Designing a minibinder against a BamD-like protein

The binder covers a mostly helical surface of its target, where nonpolar side chains lie among charged and polar ones. The target is an outer membrane lipoprotein BamD-like domain-containing protein from Ignavibacteria.

Target sequence: MKKLFVVFILLGLISCSKSLESNFNQANELLKQNKIEEAVAEFTKIAESGDKNFAPKALVQLATIYQNRMDKNISSIESADKAQYFFRTIYDKYPDNPDAPKALFMSAFILANELNKYDEATKTYNLFLEKFPNHELAASAKQELEYIGLSPEEILKRKMAQQ

Starting binder, 82 residues: MTEEELRELAEKFAETVREEVERLVREKGKLDEPASEVLDYKAKRYGKAIFKILGLDLEKYGERFVELAIEFIRKFAEEAMQ

This is the structural model for those sequences.
Amino acid sequence: MKKLFVVFILLGLISCSKSLESNFNQANELLKQNKIEEAVAEFTKIAESGDKNFAPKALVQLATIYQNRMDKNISSIESADKAQYFFRTIYDKYPDNPDAPKALFMSAFILANELNKYDEATKTYNLFLEKFPNHELAASAKQELEYIGLSPEEILKRKMAQQ
Amino acid sequence: MTEEELRELAEKFAETVREEVERLVREKGKLDEPASEVLDYKAKRYGKAIFKILGLDLEKYGERFVELAIEFIRKFAEEAMQ
């Protein structure tokens, strides 16, 4: 009796995990078909599942959709804000996920360079350096902190003058 | 603007991130996915700034410029791996 009950619980967990994987694959197929609103809806359900494997993957896809301006019904500023929010959520909810360092970095980059939210970007880059001091992007984060408050045009003018 | 002129501009832009590319390759032995995604996004955002500075038609040439800049970034990474 106990072994059969445990087997039913395990089969239920395996079925739920396969359902999330199937839903994730379906959401990616919708995205390939340029069905952006449907893809976002499916990825949002997966992101809200709390599954430590598929929820971060869905959050990455959501961040990428808005980073690339694929939702044509919103402004460029609103799209950038959604992208940084979804990147930040990966770090906030899944800090041990392999994507969390890059996600935190991208959140800071968008805050600084697309949204001009310099105080938030500074705090986010400093958080990156505190949590991931040995990550390959740590030197890049220190460099970006140096340019906080400068427009992309001013940053490029400085970089081009150094050549 | 000719393709050759656009290519030269893209190479000059890619030079502004060459040190960063070389550092990233040195640490991992290659330009891995996290690093390449960050650099590609930088090319997209800074490419708009270059066009604004130089008074160039972003709508006409912007997409091709970003493609070329990414190609040069990949070339620099390959050179650094050797």

The binder meets this surface with its first two helices and the loop between them. Each mutant is made from the running best and compared with it, and all mutations are in the binder. The structures and the direction of every binding change are computed predictions, unconfirmed by measurement.

What does E27->L do in the binder's first helix?

Result: Predicted affinity rises, and this mutant becomes the running best. The glutamate only grazes target E136, whereas leucine packs against it. Trading a negative charge for a nonpolar contact probably suits this acidic neighbour.

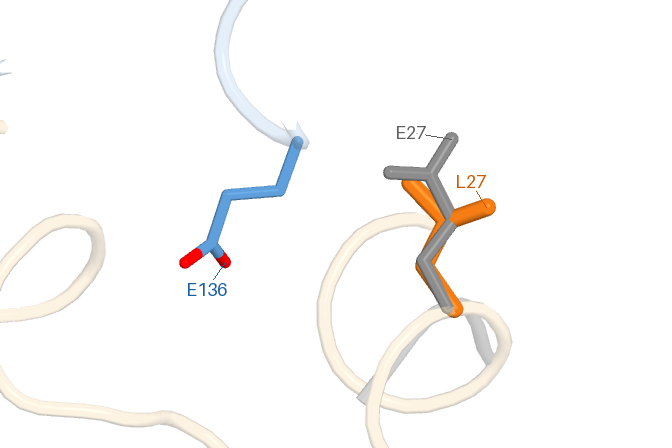
E27->L beside target E136, with the old side chain gray, the new one orange and target residues blue. These views use one predicted model apiece and draw its polar contacts as dashes; the description keeps to bonds found in a majority of the models.

How does P34->D fare near the start of the second helix?

Result: It ranks far higher and is carried forward. Both side chains rest against target K102, but aspartate adds a salt bridge to it. That attraction may outweigh the nearby negative charges of target D99 and E136.

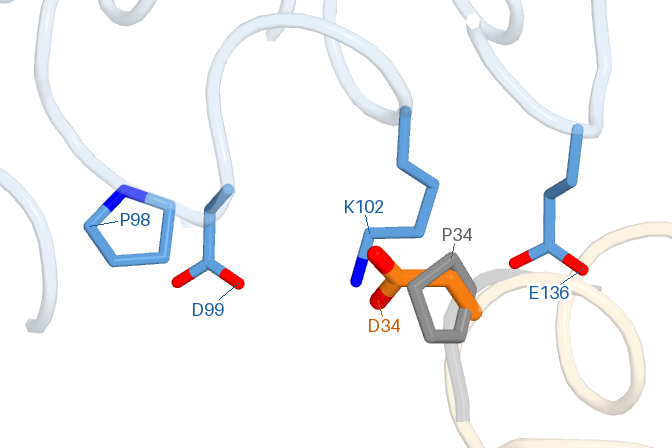
P34->D with target P98, D99, K102 and E136.

What happens with T16->E in the first helix?

Result: The mutant scores far below the running best, so threonine stays. Glutamate keeps the packing against target K159 and adds a hydrogen bond to target Q163, but binder Y41 loses contact with target Q67 and I110. The longer, charged side chain may disturb the fit elsewhere.

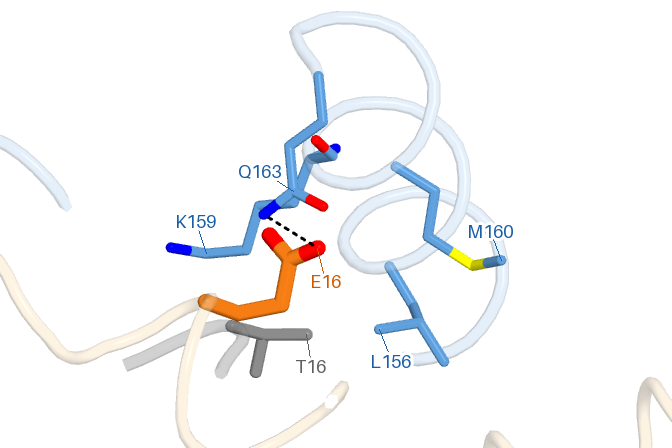
T16->E with target L156, K159, M160 and Q163.

Back in the second helix, what comes of D34->Y?

Result: Predicted affinity falls sharply, and aspartate is retained. Tyrosine cannot form the salt bridge to target K102, which is a plausible cause, but this mutant cannot be placed reliably on the target, so its contacts are unknown.

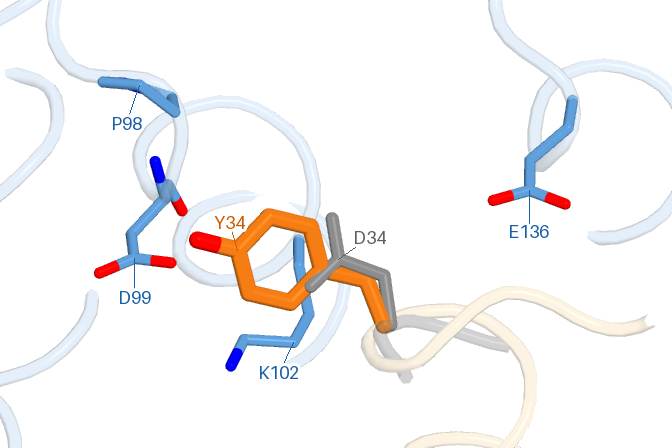
D34->Y laid onto the earlier design's pose, with target P98, D99, K102 and E136.

How does R45->V, midway along the second helix, compare?

Result: It is expected to help and joins the running best. Arginine lies against target F109 and E114 and hydrogen bonds to the backbone of target N113. Valine gives up that bond, keeps the packing and also touches target P152, while binder Y41 gains a hydrogen bond to target R69. A compact nonpolar group seems to suit the target's phenylalanine and proline rings.

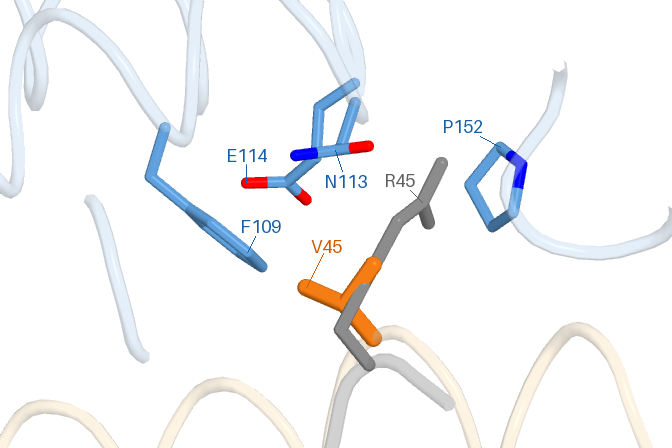
R45->V among target F109, N113, E114 and P152.

What is the effect of D34->W?

Result: This mutant ranks far lower and is set aside. Tryptophan still leans on target K102 but offers it no opposite charge. Taken with proline and tyrosine, this suggests a preference for a small acidic residue, although aspartate's salt bridge appears in only some models.

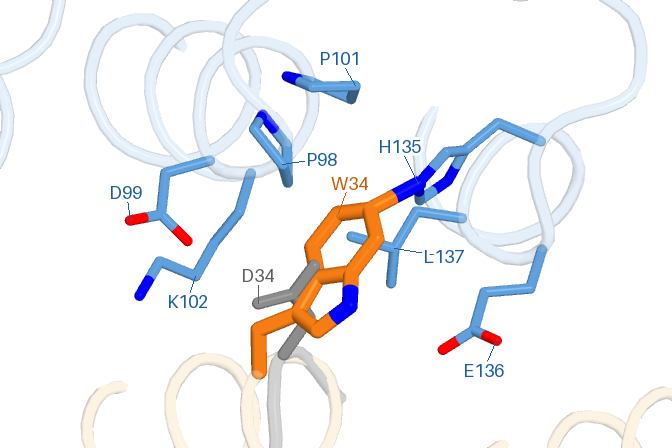
D34->W with nearby target residues including D99, K102 and E136.

What if Y41->N and I53->M are made together in the second helix?

Result: Predicted affinity drops steeply, and neither is kept. The binder sits differently on the target. Binder position 41 loses its contacts with target Q67, R69, M106, F109 and E114, while position 53 moves from target E153 and K157 to a patch including V60, F87 and K102. Losing the aromatic ring is a plausible cause, but the pair does not isolate it.

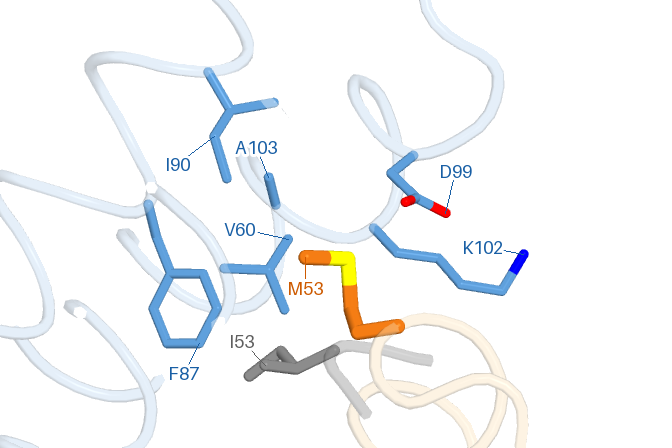
I53->M with the old binder laid onto the new pose, near target V60, F87, I90, D99, K102 and A103.

Where does K12->Q in the first helix, paired with I53->L, rank?

Result: The pair ranks lower and is dropped. Binder position 12 keeps its backbone hydrogen bond with target Q163, and leucine meets target E153 and K157 just as isoleucine does. The contacts do not explain the decline.

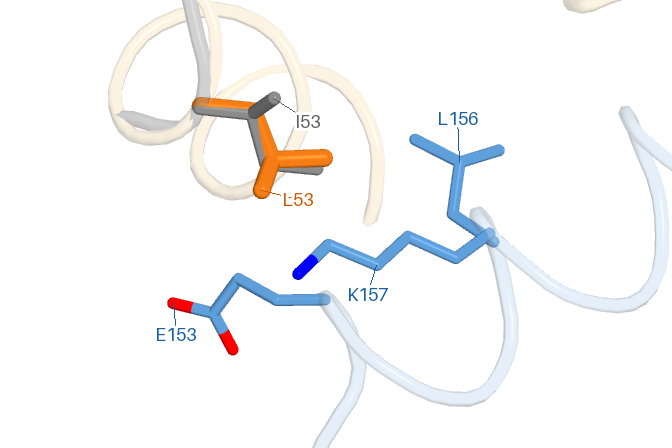
I53->L with target E153, L156 and K157.

What about E15->T in the first helix together with Y41->Q?

Result: The combination is expected to hurt and is not kept. Threonine makes closer contact with target Q163. Glutamine preserves tyrosine's packing against target Q67, M106 and F109 and its hydrogen bond to E114, but loses the bond to R69 and the packing against E114. The missing ring may matter, though either mutation could be responsible.

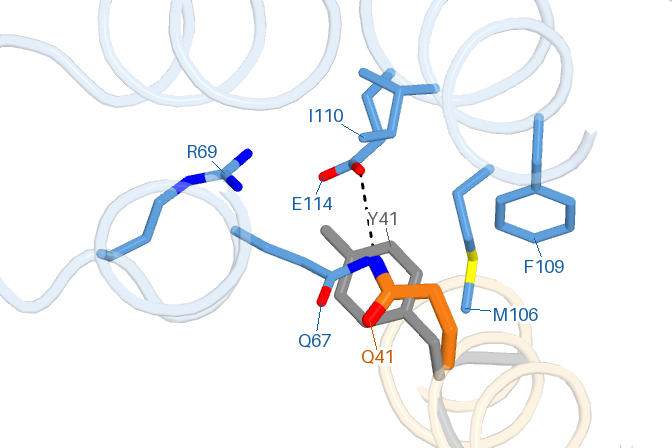
Y41->Q with target Q67, R69, M106, F109, I110 and E114.

How does E15->N do on its own?

Result: It scores about level with the running best, which stands. Glutamate and asparagine both merely brush target Q163, suggesting that this position contributes little to the interface.

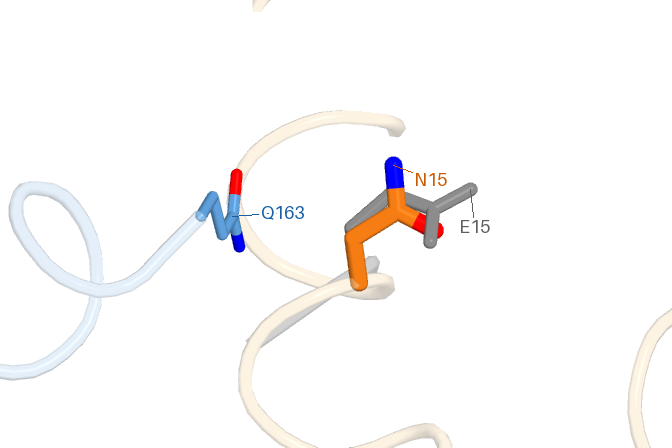
E15->N near target Q163.

What follows from A49->L in the second helix?

Result: Predicted affinity is about unchanged, and alanine stays. Leucine keeps alanine's contact with target P152 but not with E153. Binder Y46 also exchanges target P152 and L156 for F109 and a hydrogen bond to E144, so gains and losses may cancel.

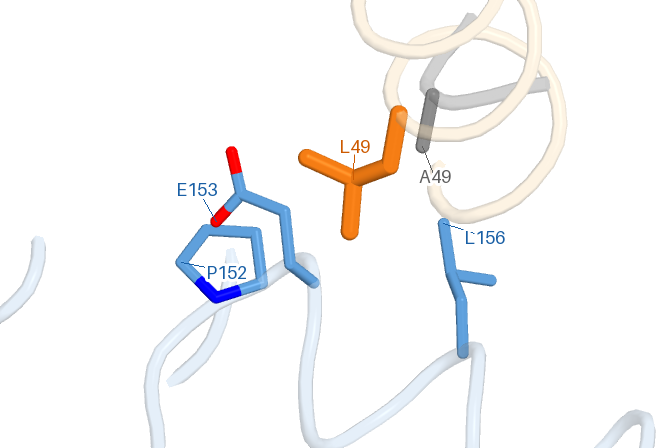
A49->L with target P152, E153 and L156.

How do F13->L in the first helix and D32->S in the loop fare together?

Result: The mutant scores above the running best and replaces it. Leucine gives up phenylalanine's contact with target L156, while serine replaces a negative charge near target E136 with a hydrogen bond to it. Relief of that repulsion is the likelier explanation, but neither mutation is tested alone.

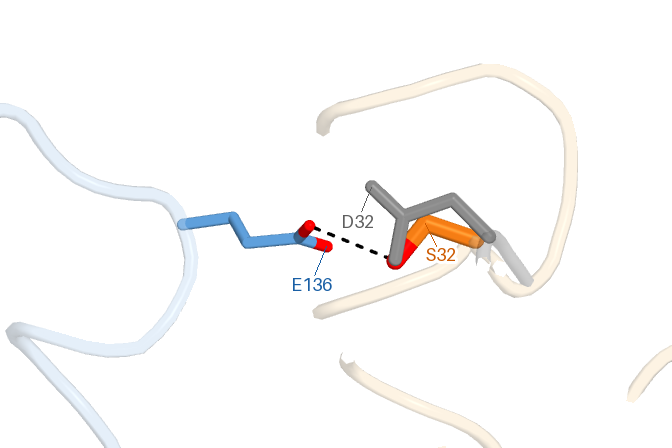
D32->S beside target E136.

What does E20->L do in the first helix?

Result: Predicted affinity falls, so glutamate remains. Its hydrogen bond to target S140 is lost, and leucine hardly reaches that serine. The target's hydroxyl group probably favors a polar partner.

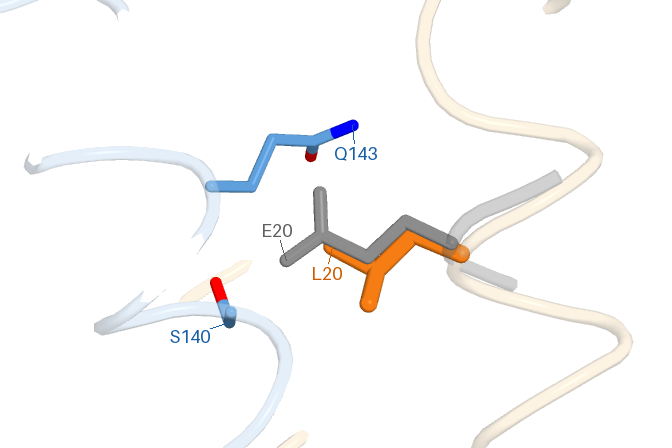
E20->L with target S140 and Q143.

And E20->Y at the same position?

Result: It ranks far lower and is also discarded. Tyrosine presses against target S140 without reproducing the hydrogen bond. Both replacements lose that bond, and the ring's bulk may add a further cost.

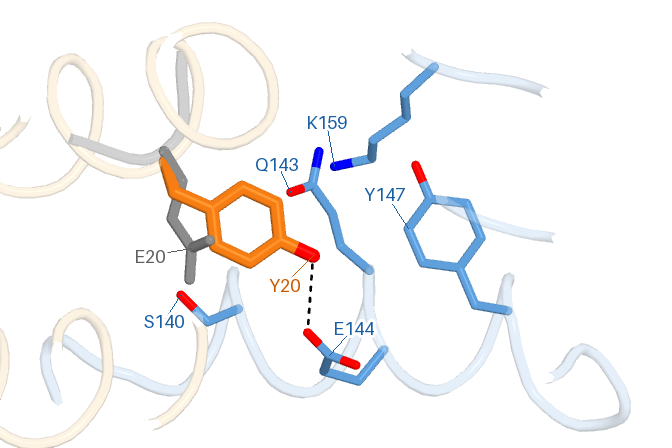
E20->Y with target S140, Q143, E144, Y147 and K159.

What comes of K28->S near the end of the first helix?

Result: The ranking hardly moves, and lysine is kept. Its packing and salt bridge with target E136 give way to a hydrogen bond from serine, which appears to serve about as well.

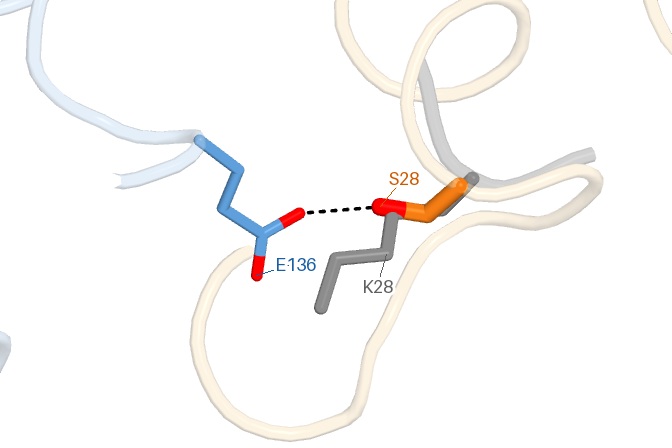
K28->S beside target E136.

How does K12->E combined with Y41->F compare?

Result: The pair is expected to make little difference, and the running best is unchanged. Binder position 12 only skims target M160 and Q163 with either charge. Phenylalanine loses the hydrogen bonds to target R69 and E114, but retains the ring's packing and adds target I110. This suggests that the ring matters more than its hydroxyl, unless the mutations offset each other.

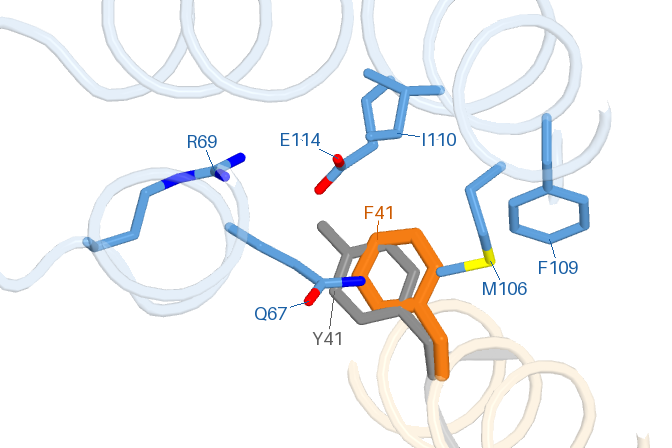
Y41->F with target Q67, R69, M106, F109, I110 and E114.

The best design overall carries E27->L, P34->D, R45->V, F13->L and D32->S. It ranks far higher than the start, and its interface is predicted with confidence.

Final binder: MTEEELRELAEKLAETVREEVERLVRLKGKLSEDASEVLDYKAKVYGKAIFKILGLDLEKYGERFVELAIEFIRKFAEEAMQ

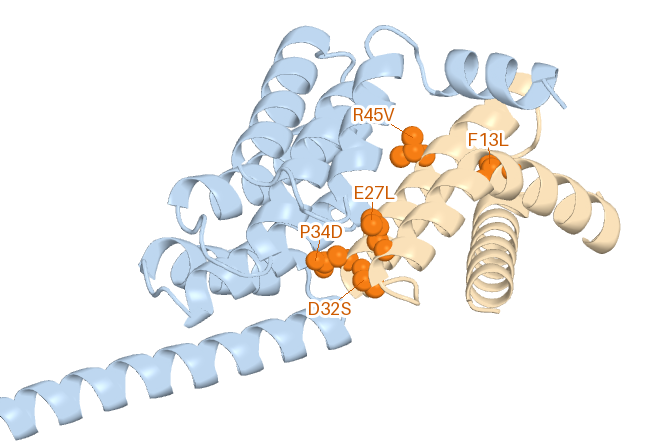
The whole final complex, with the target pale blue, the binder pale orange and side chains that differ from the start as orange spheres.

Along the binder's second helix, the predictions favor a small acidic residue at 34 beside target K102 and a compact nonpolar one at 45 against target F109 and P152. They also point to an aromatic ring at 41 over target M106 and F109, though that evidence comes from paired mutations. Binder V38 adds nonpolar packing, and binder E37, K42 and K52 form modelled salt bridges to target K102, E144 and E153 respectively, all untested by mutation.

In the first helix and loop, the predictions favor threonine at 16 against target K159 and glutamate at 20 to hydrogen bond with target S140. Around target E136 they favor non-acidic binder residues: leucine at 27, lysine or serine at 28, and probably serine at 32. They argue against glutamate at 16, leucine or tyrosine at 20, large aromatics at 34 and, less certainly, replacing the ring at 41 with an amide.